# Tuning a nanobody against a streptococcal hydrolase

The target is a putative hydrolase from Streptococcus, or possibly one domain of it. The site is a mostly helical surface, rich in glutamates, with nonpolar leucine and alanine side chains among them and loops at its edge.

Target sequence: MKILQEARDFVYAELKDEMSGHDWWHIVRVTNIAVEIAKQERADVFICELAALLHDIADGKLNESEEVGLQKVEQWLQNHQASEAEIAHVLEIVSTMSFKGDHQQKNISTLEGKIVQDADRLERLE

Starting nanobody (VHH): QVQLQESGGGLVQPGGSLRLSCAASGTTVSKHYMGWYRQAPGKERELVASISSNGGTYYAESVEGRFTISRDNVKNTLYLQMNSLKPEDTAMYYCRDIIKQSWGQGTQVTVSS

Structure prediction before any mutation:
Amino acid sequence: MKILQEARDFVYAELKDEMSGHDWWHIVRVTNIAVEIAKQERADVFICELAALLHDIADGKLNESEEVGLQKVEQWLQNHQASEAEIAHVLEIVSTMSFKGDHQQKNISTLEGKIVQDADRLERLE
Amino acid sequence: QVQLQESGGGLVQPGGSLRLSCAASGTTVSKHYMGWYRQAPGKERELVASISSNGGTYYAESVEGRFTISRDNVKNTLYLQMNSLKPEDTAMYYCRDIIKQSWGQGTQVTVSS
Repeated sequence: MKILQEARDFVYAELKDEMSGHDWWHIVRVTNIAVEIAKQERADVFICELAALLHDIADGKLNESEEVGLQKVEQWLQNHQASEAEIAHVLEIVSTMSFKGDHQQKNISTLEGKIVQDADRLERLE
Repeated sequence: QVQLQESGGGLVQPGGSLRLSCAASGTTVSKHYMGWYRQAPGKERELVASISSNGGTYYAESVEGRFTISRDNVKNTLYLQMNSLKPEDTAMYYCRDIIKQSWGQGTQVTVSS
């Protein structure tokens, strides 16, 4: 899908100047894990891949605040013509994942959201 | 501080209508991705409807055609118009500012004969 390649290019550009490529490899590994689980669970692979690619864009590492990061993700999706359903689903996933270091994580309501969160957790254990 | 206060819930017969309101302070409803969620007893909270900063809307399949999300920028208030209500719509309904990651306290909707 064209939007998935556009997301890879966007995220690579956002991460390359901050880290010598280490944060980019995190994204690659999380995305690959999420796609594999999504295929096994017969979930929406596209939503899982897109959310996994974008999940760290909202992180405070790249932004003045998580709010700025979430607005960046929303605007990016709108500018790349994601459907309203895709935008709603990806933002739900990314917003619930943006509570890094917080033990009070909120419940994720969709299968795709649980998959991406599990993929991120698995990659961090490695 | 973001504060979201839901109102307009209540008891209604099947086929009836309700309009939920979410009055906001400390945030601007028209500038943020806003959503209505619901949680039935024993179930996880689910997204019912959302409205993006540019006005694009999303509806869960179970409510599409029956529910309408909207906002009033002057009153800084988010709305959910719920028509043709069914017993399965019974839940606590919550307003959420998805960008601020803020929740309201909820308003109960009960659809019963």

Residues are numbered sequentially along each chain, not by an antibody scheme. All structures and outcomes here are computed, and none is measured in an assay. Each variant mutates the reference, meaning the best nanobody so far, and is compared with it.

## 1. Asn54Gln

With Asn54Gln in CDR2, the nanobody is expected to be a weaker binder. Asn54 only grazes the target's Gln78, while the longer glutamine rests against it and forms a hydrogen bond. The backbone of nanobody Arg45 also bonds to the target's Ser109. These gains do not explain the setback.

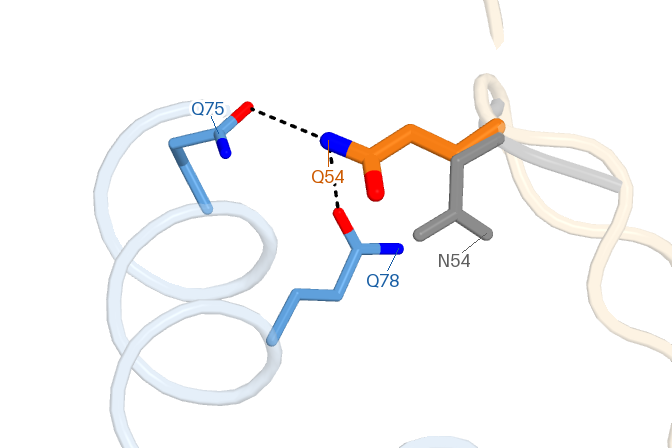
Asn54Gln near the target's Gln75 and Gln78, with the old side chain in gray, the new one in orange and target residues in blue. Dashes in these pictures mark polar contacts in a single prediction; some don't hold up in repeat predictions, and the text doesn't count them.

## 2. Asn54Gln and Ile99Val

Pairing Asn54Gln with Ile99Val in CDR3 is expected to give a much weaker binder. Ile99 lies against the target's Glu67, Leu70 and Gln71, and the variant cannot be placed reliably. Valine may be too short to cover that patch, though it is not tested alone.

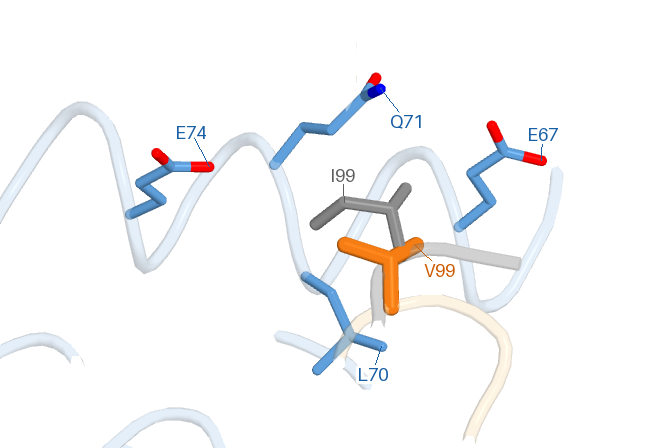
Ile99Val beside the target's Glu67, Leu70, Gln71 and Glu74.

## 3. Arg96Asn and Gln101Tyr

These CDR3 mutations, Arg96Asn and Gln101Tyr, are expected to make a far weaker binder. In the reference, Arg96 forms a salt bridge with the target's Glu92, while Gln101 touches its Leu70 and Phe99 and hydrogen-bonds to its Ser98 and Ser95 backbone. No dependable pose emerges, so neither mutation can be singled out.

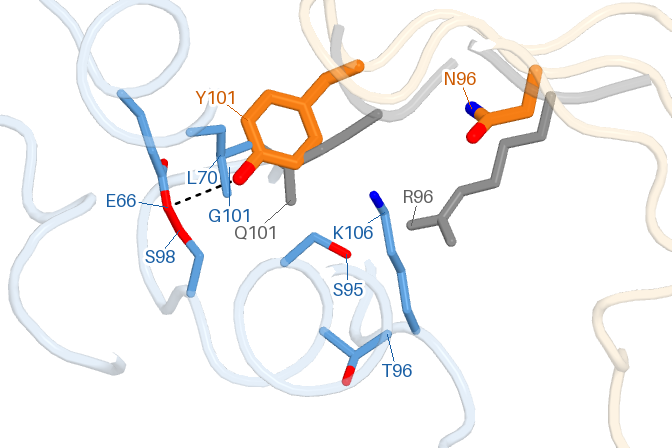
Arg96Asn and Gln101Tyr, with target residues including Leu70, Ser95, Thr96 and Ser98.

## 4. Asn54Thr and Gln101Val

The variant carrying Asn54Thr and Gln101Val is expected to be a much weaker binder. Its position on the target is uncertain. Asn54 has little contact to lose, so a plausible cause is that branched, nonpolar valine sits poorly beside the target serines that Gln101 reaches.

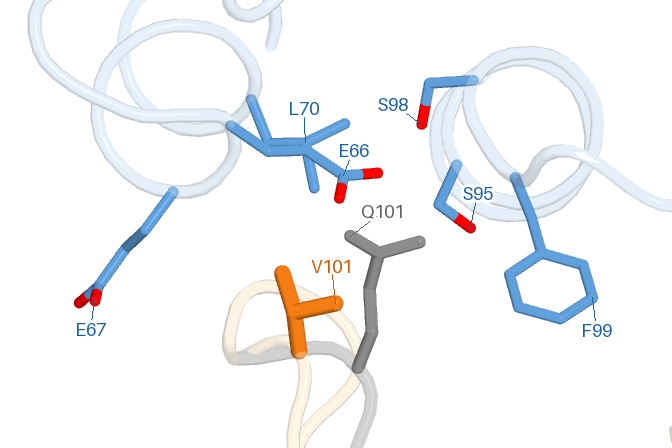
Gln101Val with the target's Leu70, Ser95, Ser98 and Phe99.

## 5. Tyr33Leu and Arg96Tyr

Combining Tyr33Leu in CDR1 with Arg96Tyr is expected to yield a stronger binder. Tyr33 spans the target's Glu74, Ile87, Ala88 and Leu91 and bonds to the Ala88 backbone; leucine keeps only Leu91, a natural nonpolar partner. Tyr96 gives up the Glu92 salt bridge and just brushes Ser95. Nanobody Ser52 gains a hydrogen bond to the target's Glu84, while Tyr58 leaves the target's Ala88.

With so much contact lost, the reason for the gain is unclear. Both mutations enter the reference.

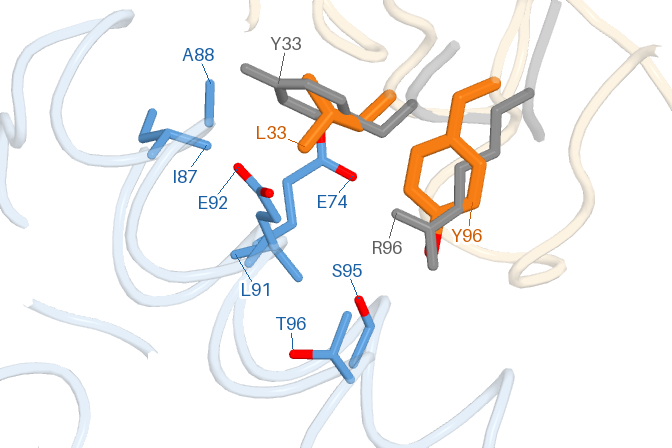
Tyr33Leu and Arg96Tyr, with target residues including Ala88, Leu91, Glu92 and Ser95.

## 6. Lys100Glu

A far weaker binder is expected from Lys100Glu in CDR3. Lys100 lies along the target's Glu67 and forms a salt bridge with it. Reversing the charge probably turns attraction into repulsion, and no convincing complex is found.

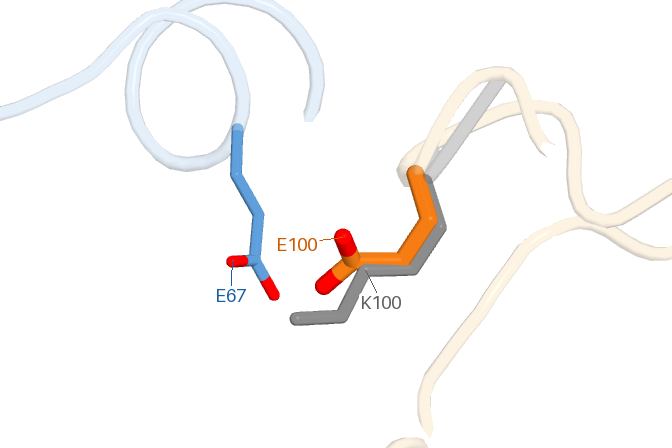
Lys100Glu next to the target's Glu67.

## 7. Thr57Ile and Tyr96Asn

With Thr57Ile in CDR2 and Tyr96Asn, the nanobody is expected to be a stronger binder. Position 57 stays at the fringe of the target's Glu84, and Asn96 makes no lasting contact. Nanobody Gln101 and the backbone of Ile98 gain hydrogen bonds to the target's Ser95. Meanwhile, nanobody Ser52, Ile99 and Gln101 let go of the target's Glu84, Gln71 and Leu70, respectively.

The benefit may be indirect, through a resettling of CDR3. Both mutations carry forward.

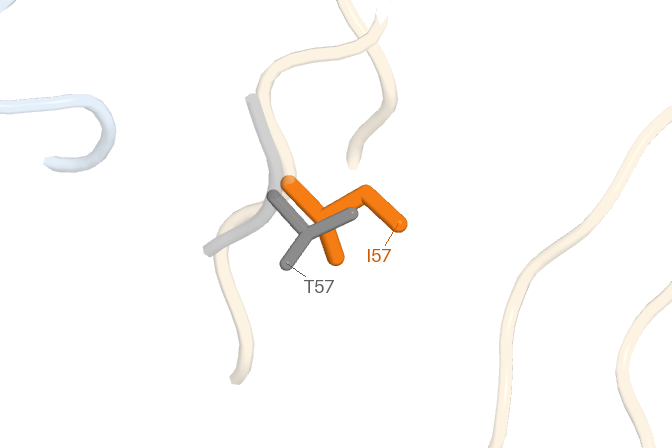
Thr57Ile, with no target residue close enough to be drawn.

## 8. Ser52Tyr and Asn54Tyr

Introducing Ser52Tyr and Asn54Tyr into CDR2 is expected to produce a much weaker binder. Ser52 skims the target's Glu74, Gln78 and Glu84, and Asn54 hydrogen-bonds to Gln78 in this reference. The variant has no trustworthy pose, perhaps because the rings crowd the target's helices.

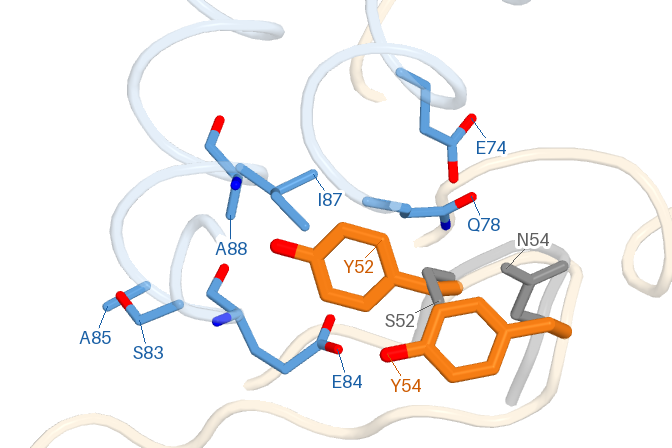
Ser52Tyr and Asn54Tyr laid onto the reference pose, near target residues including Glu74, Gln78 and Glu84.

## 9. Gln101Met

On its own, Gln101Met is expected to make a far weaker binder. Methionine keeps glutamine's contact with the target's Ser95 and Phe99 and adds Thr96, but loses the hydrogen bond to Ser95. A long nonpolar side chain seems a poor match for this partly polar spot.

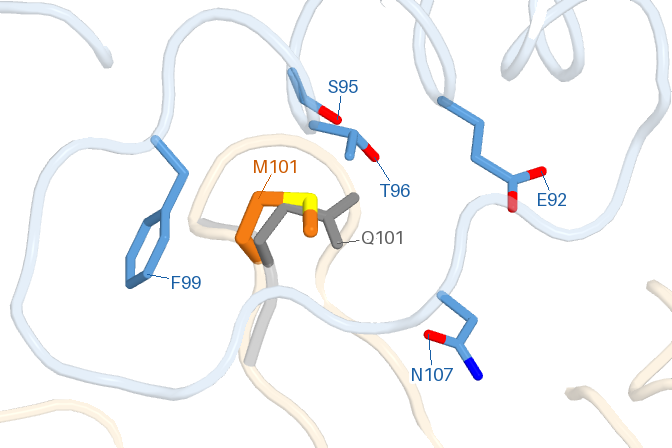
Gln101Met among target residues including Ser95, Thr96 and Phe99.

## 10. Ile98Leu and Ile99Lys

Together, Ile98Leu and Ile99Lys in CDR3 are expected to give a much weaker binder. In the reference, Ile98 nestles against the target's Leu91 and Glu92, with its backbone bonded to Ser95, while Ile99 covers Glu67 and Leu70. The variant's placement is unreliable. A charge beside Leu70 could be costly, but so could the reshaped side chain at 98.

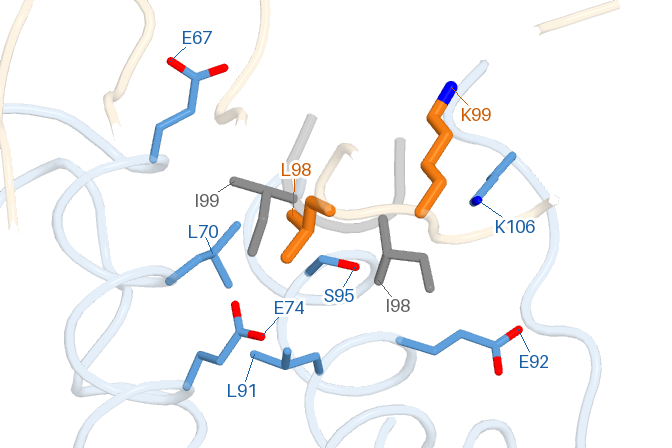
Ile98Leu and Ile99Lys, with target residues including Glu67, Leu70, Leu91 and Glu92.

## 11. Ile98Phe and Gln101Gly

A stronger binder is expected from Ile98Phe combined with Gln101Gly. Phe98 retains the contacts with the target's Leu91 and Glu92 and the backbone bond to Ser95. Gly101 loses glutamine's hold on Ser95 and only grazes the target's Phe99. Nanobody Ser53 gains a hydrogen bond to the target's Gln78 and Ile99 regains Gln71, while His32 loses its bond to Glu67.

The ring may cover Leu91 better, or glycine may let the loop relax. Either way, glutamine's hydrogen bond is dispensable here, and both mutations join the reference.

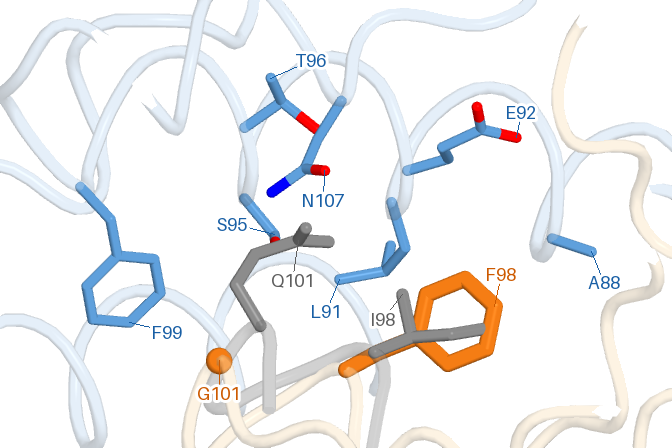
Ile98Phe and Gln101Gly, with target residues including Leu91, Glu92, Ser95 and Phe99.

## 12. Ser52Glu and Phe98Tyr

The variant with Ser52Glu and Phe98Tyr is expected to be a far weaker binder. It finds no credible pose. Glutamate at 52 would bring negative charge near the target's Glu74 and Glu84, and tyrosine would add a hydroxyl near Leu91. Either could be responsible.

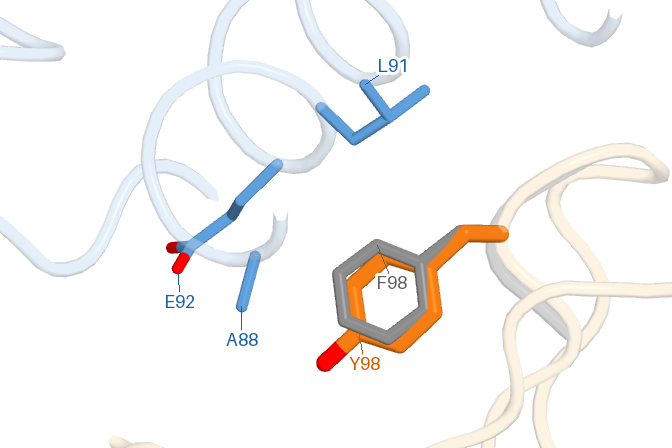
Phe98Tyr laid onto the reference pose, beside the target's Ala88, Leu91 and Glu92.

## 13. Lys31Met and Gly101Arg

Lys31Met in CDR1, together with Gly101Arg, is expected to leave a much weaker binder. Position 31 moves from the edge of the target's Gln71 to the edge of Ser109. Arg101 forms salt bridges with the target's Glu74 and Glu84, away from glycine's place near Phe99, and nanobody Phe98 loses its backbone bond to Ser95. Such different partners suggest that the whole nanobody has reoriented, at a cost the new salt bridges do not repay.

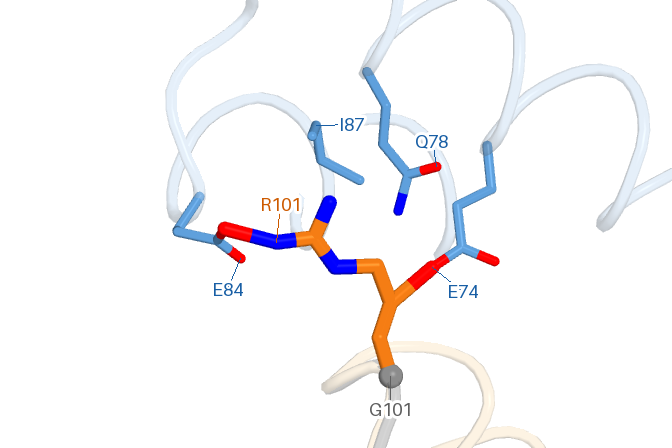
Gly101Arg with the reference laid onto the new pose, near the target's Glu74, Gln78, Glu84 and Ile87.

## 14. Ser53Leu

The CDR2 mutation Ser53Leu is expected to make a far weaker binder. Leucine leans on the target's Glu74 and keeps the backbone bond to it, but cannot replace serine's side-chain hydrogen bonds to Glu74 and Gln78. Nanobody His32 and Ser52 pick up hydrogen bonds, while Asn54 slips off the target's Gln78 and Phe98 loses its bond to Ser95. A small hydroxyl side chain appears to suit this polar patch much better.

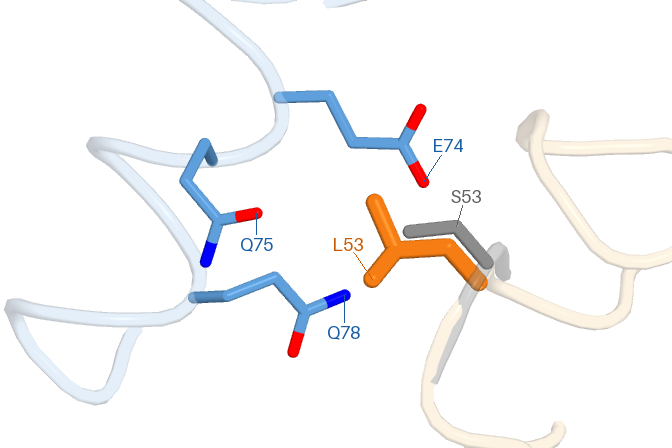
Ser53Leu against the target's Glu74, Gln75 and Gln78.

## 15. Asn96Tyr

Restoring tyrosine with Asn96Tyr is expected to give a stronger binder. Where asparagine has no stable partner, tyrosine hydrogen-bonds to the target's Ser95. Nanobody Phe98 loses its own backbone bond there but gains contact with the target's Ala88, and Asn54 no longer rests on Gln78.

Tyrosine only brushes Ser95 in variant 5 and is replaced in variant 7, so its value probably depends on its neighbors. It enters the reference.

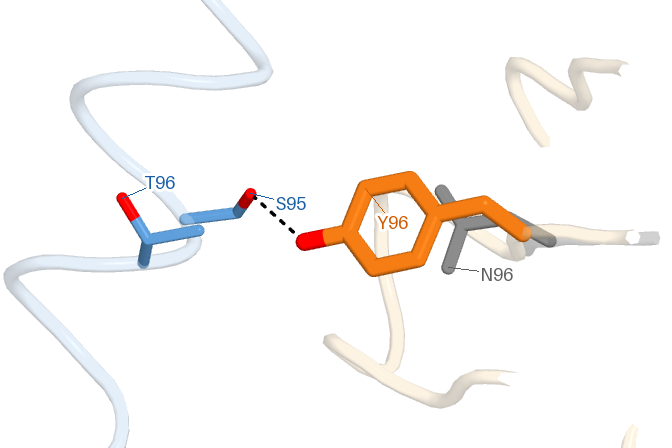
Asn96Tyr beside the target's Ser95 and Thr96.

## 16. Ser52Tyr and Gly101His

A much weaker binder is expected when Ser52Tyr accompanies Gly101His. Both replace a small residue that hardly meets the target with a ring, and the resulting pose is too uncertain to interpret. Crowding at either position is plausible.

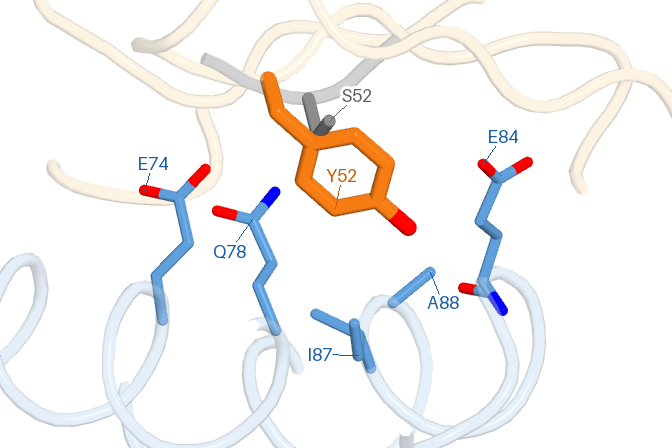
Ser52Tyr near the target's Glu74, Gln78, Glu84, Ile87 and Ala88.

## 17. Gly56Lys and Phe98Val

With Gly56Lys in CDR2 and Phe98Val, the nanobody is expected to be a far weaker binder. Lysine turns a marginal contact with the target's Glu84 into a salt bridge. Valine, however, reaches only Leu91, whereas phenylalanine also covers Ala88 and Glu92, and the nanobody's framework Tyr37 loses its hydrogen bond to Glu92. The lost central packing may outweigh the added charge pair.

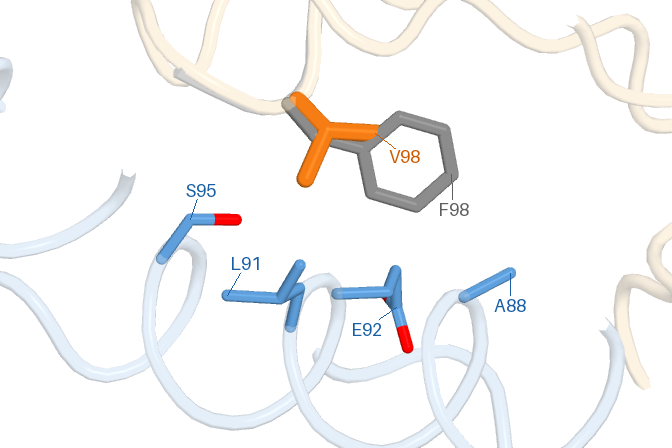
Phe98Val with the target's Ala88, Leu91, Glu92 and Ser95.

## What this target wants from a binder

The best design is variant 15, which carries Tyr33Leu, Thr57Ile, Arg96Tyr, Ile98Phe and Gln101Gly. It is expected to be a much stronger binder than the starting nanobody, and its interface is predicted with confidence.

Final sequence: QVQLQESGGGLVQPGGSLRLSCAASGTTVSKHLMGWYRQAPGKERELVASISSNGGIYYAESVEGRFTISRDNVKNTLYLQMNSLKPEDTAMYYCYDFIKGSWGQGTQVTVSS

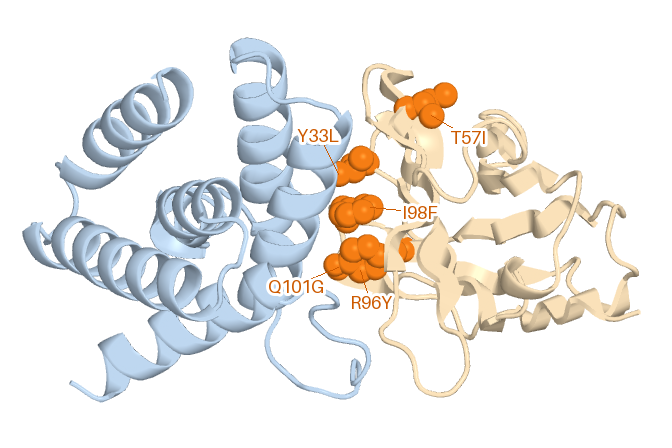
The final complex, with the target in pale blue, the nanobody in pale orange and side chains that differ from the start as orange spheres.

The predictions favor a nonpolar center, with nanobody Leu33 and Phe98 on the target's Leu91 and Ile99 across its Glu67, Leu70 and Gln71, although these positions only ever change in paired mutations. Single mutations give clearer support to the polar partners: positive Lys100 for the target's Glu67, small Ser53 for Glu74, and Tyr96 for Ser95. Untested nanobody residues complete the modelled interface, with His32 meeting the target's Glu67, Tyr37 its Glu92, Glu44 its Lys114, and Tyr58 its Glu84 and Ala85.

The predictions disfavor negative charge at nanobody position 100, leucine at 53, glutamine at 54 and methionine at 101. More tentatively, they favor keeping position 52 small, avoiding valine at 98 and 99, and using glycine or glutamine at 101. An extra hydrogen bond or salt bridge is not, by itself, enough to expect a stronger binder.